# Refining an antibody against a Nannocystis DUF971 protein

The target, a DUF971 domain-containing protein from Nannocystis: MTVPVDLAHHVRDNALEIAWADGLRVRLPVPLLRGWCPCATCQGHAPGLRFHDHGDAITLGHAEEVGAYALGLRFSDGHDSGIFSWSFLRALAEGREPQRV

The starting antibody Fv: VH: QVHLEESGGGLVKPGGSLRLSCVASGFTFSDYGMSWIRQAPGKGLEWLSYIHKSPRIKSNADSMKGRFTISRDNARSSLYLQVHSLRVEDTAVYYCARNGYDSESDTVFLDHWGQGTLVTVSS VL: QSALTQPPSASGTPGQRVTISCSGSSSNIGRYNFHWYQQLPGTAPKLLIYSNNKRPSGVPDRFSGSRSGTSASLAISGLRSEDEADYYCAANERGANYFVFGTGTKVTVL

This is the structural model for those sequences.
Amino acid sequence: MTVPVDLAHHVRDNALEIAWADGLRVRLPVPLLRGWCPCATCQGHAPGLRFHDHGDAITLGHAEEVGAYALGLRFSDGHDSGIFSWSFLRALAEGREPQRV
Amino acid sequence: QVHLEESGGGLVKPGGSLRLSCVASGFTFSDYGMSWIRQAPGKGLEWLSYIHKSPRIKSNADSMKGRFTISRDNARSSLYLQVHSLRVEDTAVYYCARNGYDSESDTVFLDHWGQGTLVTVSS
Amino acid sequence: QSALTQPPSASGTPGQRVTISCSGSSSNIGRYNFHWYQQLPGTAPKLLIYSNNKRPSGVPDRFSGSRSGTSASLAISGLRSEDEADYYCAANERGANYFVFGTGTKVTVL
Repeated sequence: MTVPVDLAHHVRDNALEIAWADGLRVRLPVPLLRGWCPCATCQGHAPGLRFHDHGDAITLGHAEEVGAYALGLRFSDGHDSGIFSWSFLRALAEGREPQRV
Repeated sequence: QVHLEESGGGLVKPGGSLRLSCVASGFTFSDYGMSWIRQAPGKGLEWLSYIHKSPRIKSNADSMKGRFTISRDNARSSLYLQVHSLRVEDTAVYYCARNGYDSESDTVFLDHWGQGTLVTVSS
Repeated sequence: QSALTQPPSASGTPGQRVTISCSGSSSNIGRYNFHWYQQLPGTAPKLLIYSNNKRPSGVPDRFSGSRSGTSASLAISGLRSEDEADYYCAANERGANYFVFGTGTKVTVL
């Protein structure tokens, strides 16, 4: 199961810390999350996902669970269409390339 | 009718730990985000932490980083703050507050507060 | 560290208008919303104004909030002895879940 047990936004560090029951605990920088946003606006129609750099000043404004399977994030540039599945976040936390959902 | 009641404060030596509790009534607790705020004697207000109604989602101010854990038990309508490695500068009244939401402006604010619980850190 | 700056005190006589300023920055009041809290002596803070200028139920309309650039203001019209309290501005910063508070203003009714 890739569902996190804890999701802590560290405001001044500008990072989302994610913990899983198997003991993995990782801080993901908010600019990293923004750059890997999987939505169609960010990734277009090409196969595979690409990182898009939106600068280091991007911050996280809001986080909300989407169903039982994902995290919806809203960023300081107004971008709010990104739905990050738990498996997507787990891949980022492990340093693996995330896959299109 | 919204009521919030903090407890668990007291006198503790530096390096000690406390668990603060906040019991809620008069509203559906599981529908609301919650916050902890503190006020040192004769000083202003300091926001510490927020927990979403989905309990695994939290936001923390840096000032208490690594020394506290916010949690909630929706079945018991209770909010908690576990504080470790207490320092003299942590002496304060600790308040719980309910996060209200203004959908018109997409804004979160602290709409109801408890009476506070005093934590005194002294040798 | 991003505390909002308020004058430490303000005063007026009954019936007067008192205005409390709250100086912020482009990272809070200039970009996000702000709120006001009243703290009567020996009590917990109470919400007075939310979302810049909105009053919760039970707050008299003699309390009003406004913005000018990166600064907020609270106005108390028709000042009464029960208004003697500490007043704190608060603002959202960096997002909806983070708050910064002002330094506080003690209002004295003469």

The site centers on two target stretches, P4 to D13 and T59 to E65. Heavy CDR-H2 and the adjoining framework pair backbone to backbone with L7, H9 and V11, light CDR-L3 meets V11, T59 and G61, and heavy CDR-H3 reaches R74.

Antibody residues are marked heavy or light, and unmarked residues belong to the target. Numbering is sequential along each chain. All structures and binding effects here are predicted by computation, not measured in a laboratory. Each candidate is compared with its parent, the best design so far.

## Candidate 1

Problem: What follows from light R31F in CDR-L1 and light Y98R in CDR-L3?

Solution: The pair is predicted to diminish binding greatly. In the parent, light R31 hydrogen-bonds to the S76 backbone and light Y98 rests against V11. The candidate cannot be placed reliably, so its contacts are unknown. However, phenylalanine cannot donate that hydrogen bond, and charged arginine seems a poor partner for valine.

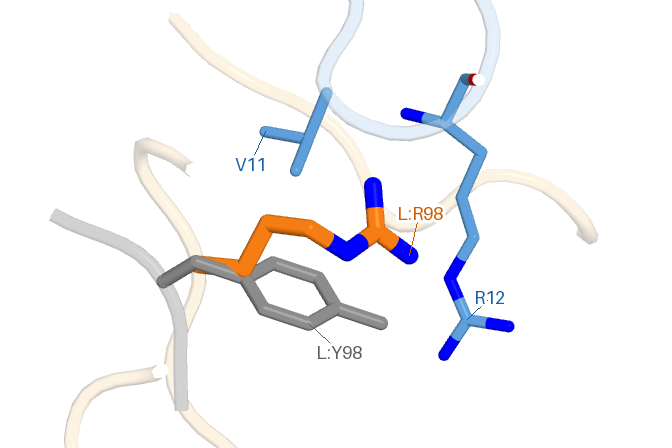
Light Y98R near V11 and R12, overlaid on the parent's pose, with the old side chain gray, the new orange and target residues blue. The close-ups each come from a single predicted structure, whose polar contacts are dashed; the description keeps to bonds found in a majority of the models.

## Candidate 2

Problem: How do heavy R56D and S59N, both in CDR-H2, fare?

Solution: They sharply diminish predicted binding. Heavy R56 forms a salt bridge with E65, hydrogen-bonds to the P4 backbone and lies against V5 and L7, whereas heavy S59 only grazes H9 and V11. No dependable structure emerges, but aspartate would shorten the reach and put negative charge near E65.

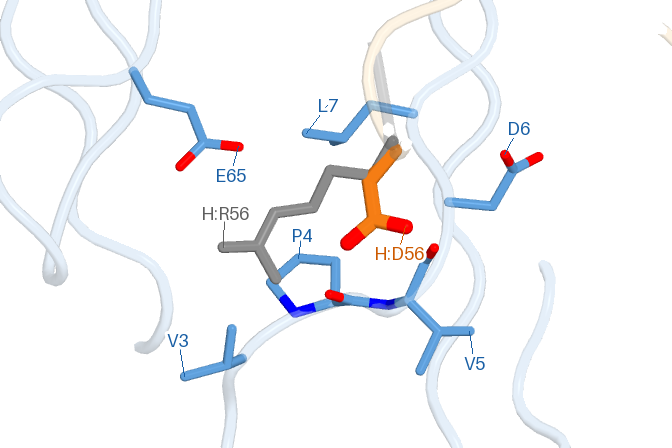
Heavy R56D overlaid near P4, V5, L7 and E65.

## Candidate 3

Problem: What happens when heavy R56Q and I57F join light E93S and G95L in CDR-L3?

Solution: Predicted binding is greatly diminished. Heavy I57 nestles among L7, A63, E64 and E65, while the two light positions make little or no contact. The new arrangement is uncertain. Glutamine gives up the charge that pairs with E65 and phenylalanine may crowd its neighbors, but neither effect is isolated.

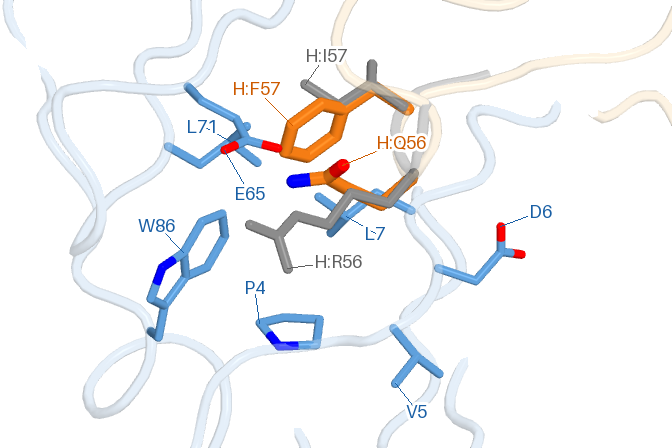
Heavy I57F and R56Q overlaid near L7, E65 and L71.

## Candidate 4

Problem: What is the effect of heavy S59F with heavy D106N in CDR-H3?

Solution: These replacements are predicted to diminish binding severely. Heavy D106 makes a salt bridge with R74 that neutral asparagine cannot reproduce. Phenylalanine also adds bulk near H9 and V11, though without a trustworthy model either cause is an inference.

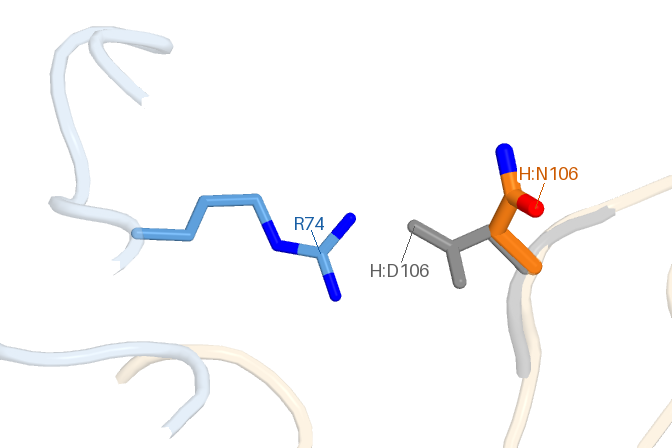
Heavy D106N overlaid beside R74.

## Candidate 5

Problem: How does the design respond to heavy S59N and D106E plus light R94F and Y98W?

Solution: Computed binding diminishes steeply, and the placement is unresolved. In the parent, light R94 and Y98 both touch V11, and two bulkier rings may not fit there together. Heavy E106 keeps its charge, but its extra length could misalign it with R74.

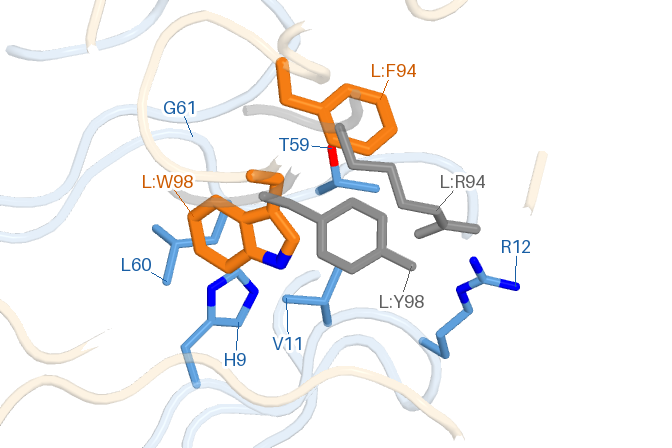
Light R94F and Y98W overlaid near H9, V11 and T59.

## Candidate 6

Problem: What do heavy S59Q and light R94F do together?

Solution: They are predicted to diminish binding greatly. Light R94 leans on V11 and hydrogen-bonds through its backbone to T59. A rigid ring might disturb that arrangement, but the candidate's model is too uncertain to separate this from the longer side chain at heavy 59.

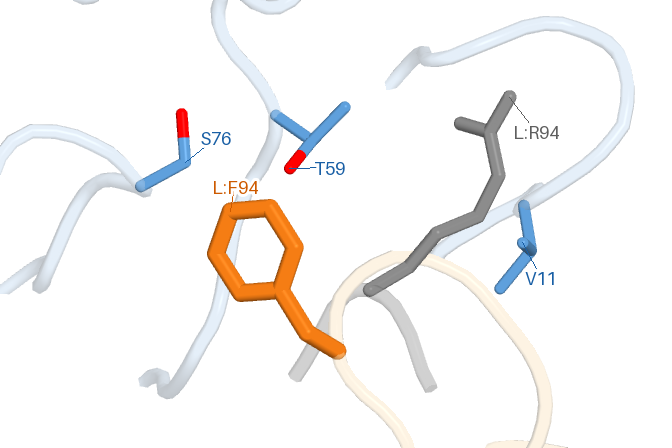
Light R94F with V11, T59 and S76.

## Candidate 7

Problem: What comes of heavy S59H in CDR-H2 and light N97H in CDR-L3?

Solution: The pair is predicted to boost binding and is carried forward in the new parent. Heavy H59 now hydrogen-bonds to H9 and lies against it, and light H97 settles against H62. Both original residues only skimmed the target. Histidine's flat, polar ring plausibly fills these gaps, although the two replacements share the credit.

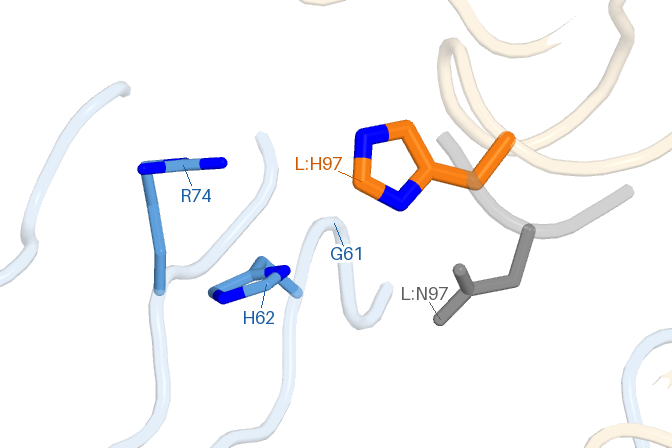
Light N97H with G61, H62 and R74.

## Candidate 8

Problem: How do heavy R56E and H59T affect this parent?

Solution: A large loss of binding is predicted, with no reliable placement. Glutamate would turn the attraction to E65 into repulsion, and threonine is probably too short to keep histidine's contacts with H9.

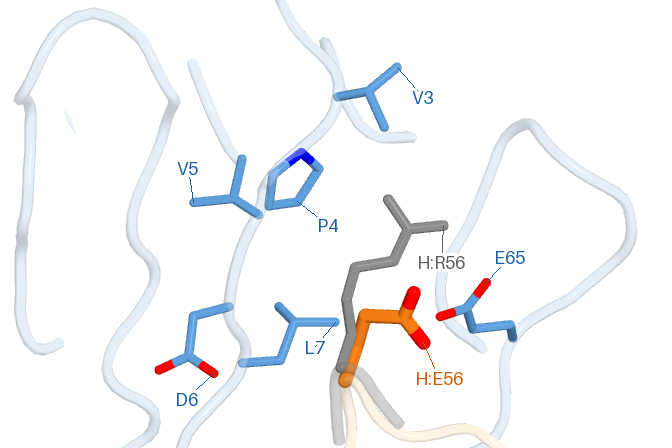
Heavy R56E overlaid near P4, V5 and E65.

## Candidate 9

Problem: What results from heavy K58M and H59Q with light R94Y and H97S?

Solution: Together they greatly diminish predicted binding. Heavy K58 forms a salt bridge with D6, which uncharged methionine cannot do. The rings that meet H9 and H62 also disappear, as does the arginine beside V11. The new contacts are undetermined, and any of these changes could matter.

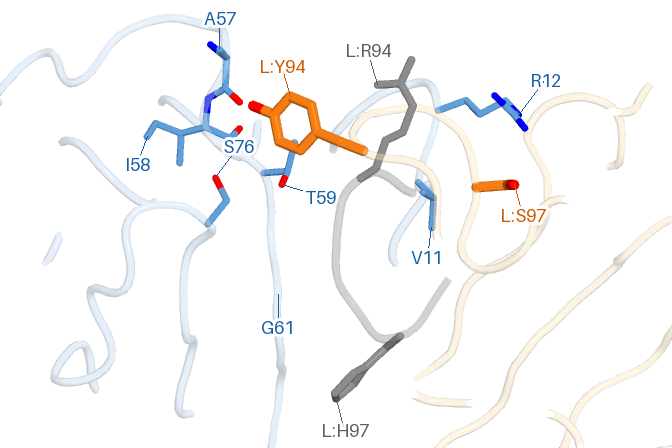
Light R94Y and H97S overlaid near V11, T59 and G61.

## Candidate 10

Problem: What if heavy H52N and light R31A accompany the reversions heavy H59S and light H97N?

Solution: This set is predicted to diminish binding. The close histidine contacts with H9 and H62 go, along with light R31's bond to S76 and light R94's contacts with V11 and T59. Heavy position 52 stays marginal. Gains elsewhere, including a hydrogen bond from heavy S54 to E65, apparently do not compensate.

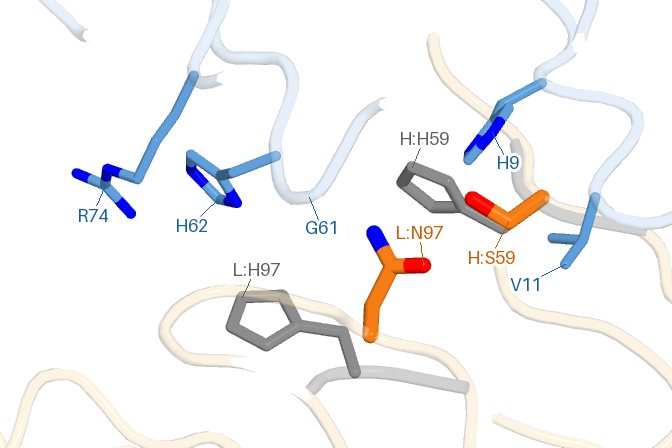
Light H97N and heavy H59S with H9, V11, G61 and H62.

## Candidate 11

Problem: How do heavy S54I and I57T in CDR-H2 compare with the parent?

Solution: They are expected to diminish binding sharply. In the parent, heavy I57 sits among L7, A63, E64 and L71, and heavy S54 touches E65. Although the new structure is uncertain, threonine would offer less to a largely hydrophobic patch, while isoleucine would put a greasy group beside a charge.

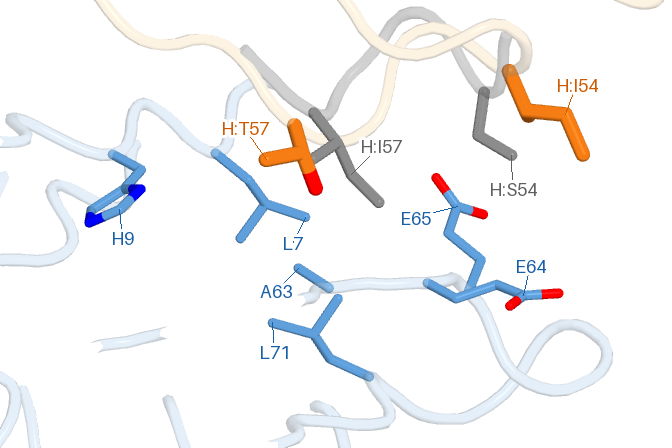
Heavy I57T and S54I overlaid near L7, A63, E65 and L71.

## Candidate 12

Problem: What follows from heavy Y50L, H52E and K53R in CDR-H2, with heavy V108D in CDR-H3?

Solution: The four are predicted to boost binding, and this candidate becomes the parent. Heavy E52 only brushes H62 and A63, much as histidine did, and the other three positions have no consistent target contact before or after. Heavy S54 gains a hydrogen bond to E65, but this model's contacts otherwise leave the improvement unexplained.

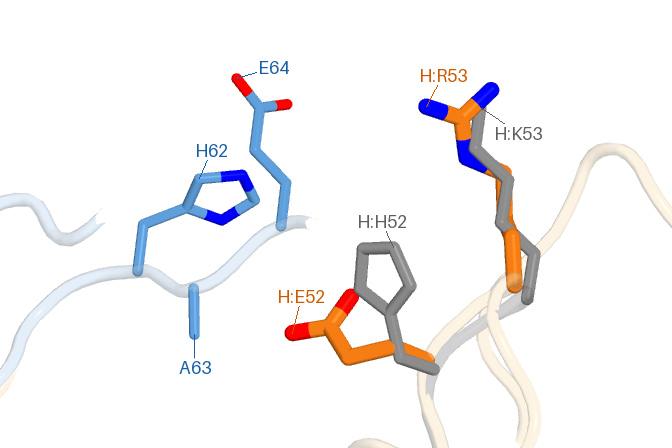
Heavy H52E and K53R with H62, A63 and E64.

## Candidate 13

Problem: What is the effect of heavy S54P with light Y32F in CDR-L1?

Solution: Predicted binding diminishes greatly, leaving no dependable structure. Proline lacks the hydroxyl that heavy S54 can offer E65 and may also distort the loop. Light Y32 has only a glancing contact with T59, so the proline is the likelier cause, though it is not tested alone.

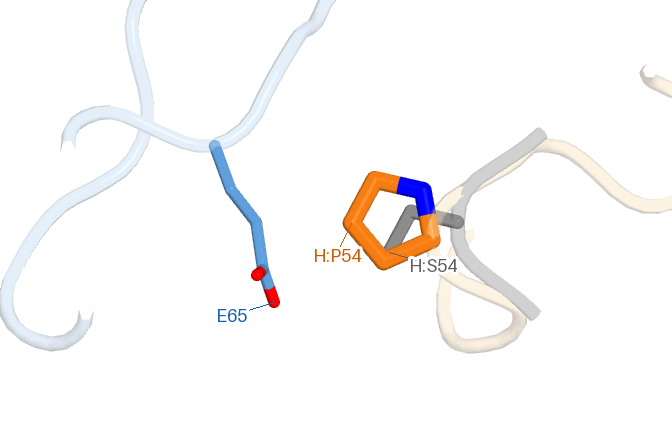
Heavy S54P beside E65.

## Candidate 14

Problem: How do heavy R56V and D106E fare?

Solution: They are predicted to diminish binding severely. Both positions form salt bridges in the parent, with E65 and R74 respectively. The new contacts cannot be established, but valine lacks arginine's charge and reach, and glutamate may again be too long.

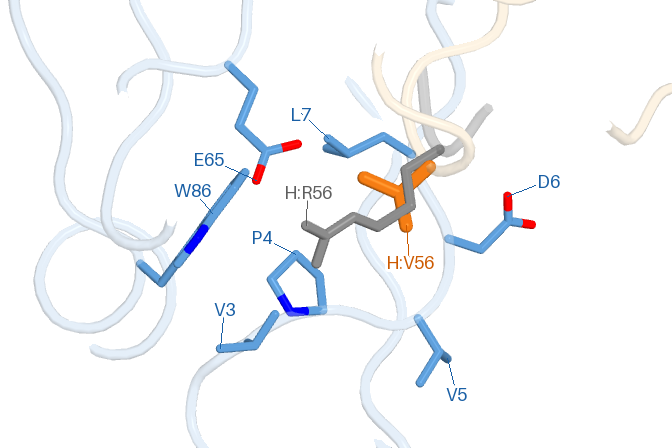
Heavy R56V with P4, V5, L7 and E65.

## Candidate 15

Problem: What happens with heavy I57H and K58F plus light R94Y and Y98H?

Solution: Modelled binding is greatly diminished, and the placement is unreliable. Heavy H57 would bring polarity to the L7 and L71 patch, and heavy F58 has no charge for D6. In this parent, light Y98 hydrogen-bonds to H9 and the L60 backbone, which a shorter histidine may not reach.

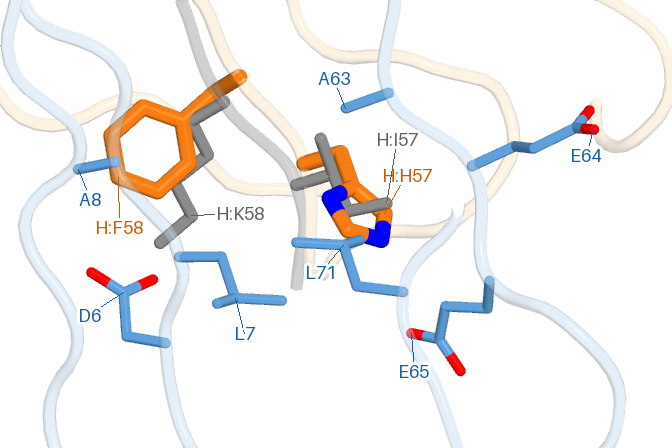
Heavy K58F and I57H overlaid near D6, L7 and L71.

## Candidate 16

Problem: What comes of light Y32G in CDR-L1 and light F99I in CDR-L3?

Solution: The pair is predicted to boost binding, making this candidate the parent. Light position 32 loses its faint contact with T59, and light position 99 has no lasting target contact either way. Heavy K58 also fits less closely against D6. These contacts do not explain the gain, though smaller side chains might let the loops settle differently.

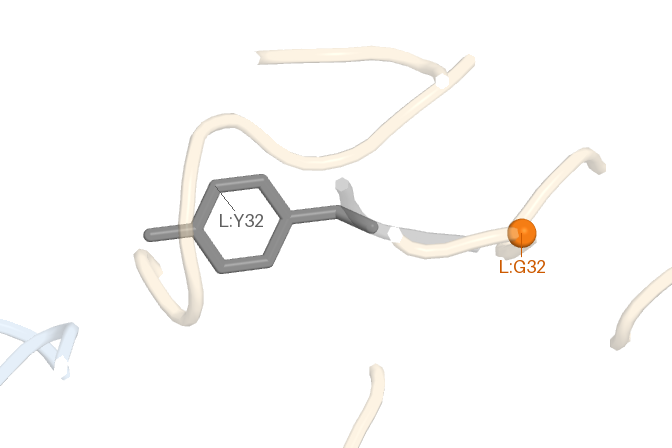
Light Y32G, with the old binder overlaid on the new pose and no target residue close enough to draw.

## Candidate 17

Problem: What do the charge-preserving replacements heavy E52D and light R94K do?

Solution: They greatly diminish predicted binding. In the current parent, heavy E52 hydrogen-bonds to H62 and the A63 backbone, whereas aspartate merely grazes A63. Heavy R53 also loses a salt bridge with E64, and heavy D108 loses its hold on H62. Light position 94 is peripheral before and after, so the shorter acid seems the likelier cause, despite new light-chain contacts with G61 and H9.

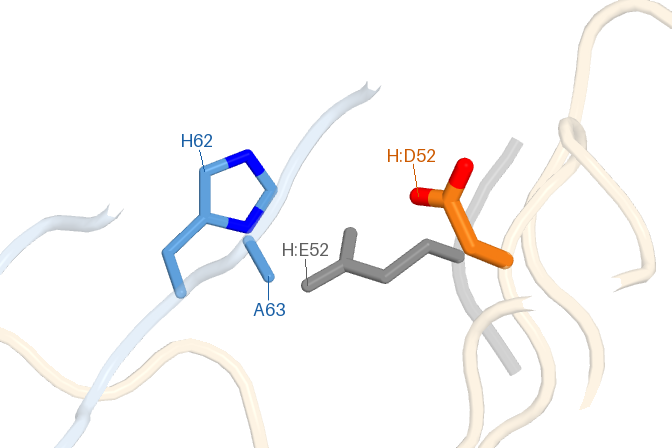
Heavy E52D with H62 and A63.

## Candidate 18

Problem: How does the design respond to heavy S54K and R56Y?

Solution: These replacements are predicted to diminish binding sharply. Heavy K54 takes over the salt bridge with E65, while heavy Y56 hydrogen-bonds to E65 and touches V3 and L7. However, arginine's contacts with P4 and V5 vanish, as do heavy E52's bonds to H62 and A63. Satisfying E65 alone appears insufficient.

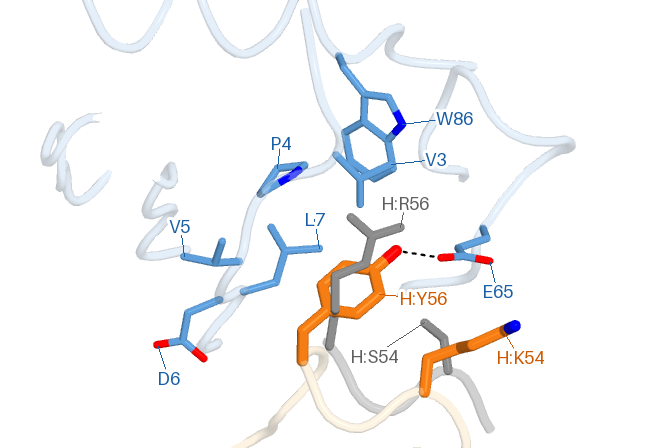
Heavy R56Y and S54K with V3, P4, L7 and E65.

## What this target wants

Candidate 16 is the best design overall, with predicted binding far better than the start. It carries heavy Y50L, H52E, K53R, S59H and V108D, and light Y32G, N97H and F99I.

Its sequence: VH: QVHLEESGGGLVKPGGSLRLSCVASGFTFSDYGMSWIRQAPGKGLEWLSLIERSPRIKHNADSMKGRFTISRDNARSSLYLQVHSLRVEDTAVYYCARNGYDSESDTDFLDHWGQGTLVTVSS VL: QSALTQPPSASGTPGQRVTISCSGSSSNIGRGNFHWYQQLPGTAPKLLIYSNNKRPSGVPDRFSGSRSGTSASLAISGLRSEDEADYYCAANERGAHYIVFGTGTKVTVL

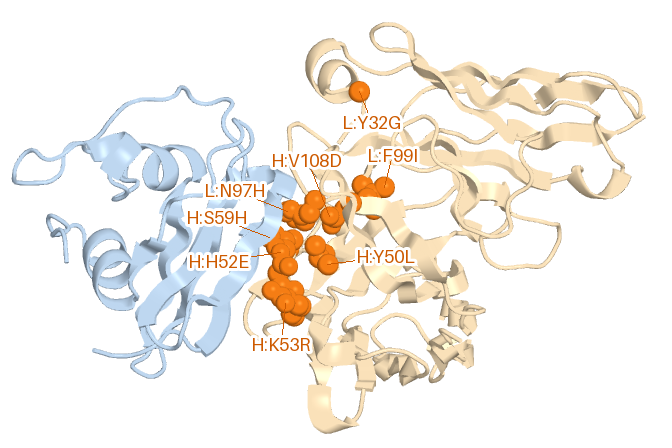
The final complex, with the target pale blue, the binder pale orange and side chains that differ from the start as orange spheres.

The predictions favor an interface carried by heavy CDR-H2 and the adjoining framework, paired along the backbone of L7, H9 and V11. Because replacements always come in groups, individual preferences are inferences. They point to arginine at heavy 56 for E65 and P4, a branched hydrophobic residue at heavy 57 for L7 and L71, and a small hydrogen-bond donor at heavy 54. Positive charges at heavy 53 and 58 complement E64 and D6, while aspartate at heavy 106 complements R74.

The target's histidines appear to suit polar partners of the appropriate reach: heavy H59 for H9, and heavy E52, heavy D108 and light H97 for H62. Light Y98 and heavy W47 cover V11.

The predictions disfavor removing or reversing the salt-bridging charges, putting polar or aromatic residues at heavy 57, and introducing rings at light 94. They also favor leaving heavy S54 and light Y98 in place. Even exchanging aspartate and glutamate at heavy 52 or 106 accompanies large predicted losses, suggesting that length matters here as well as charge.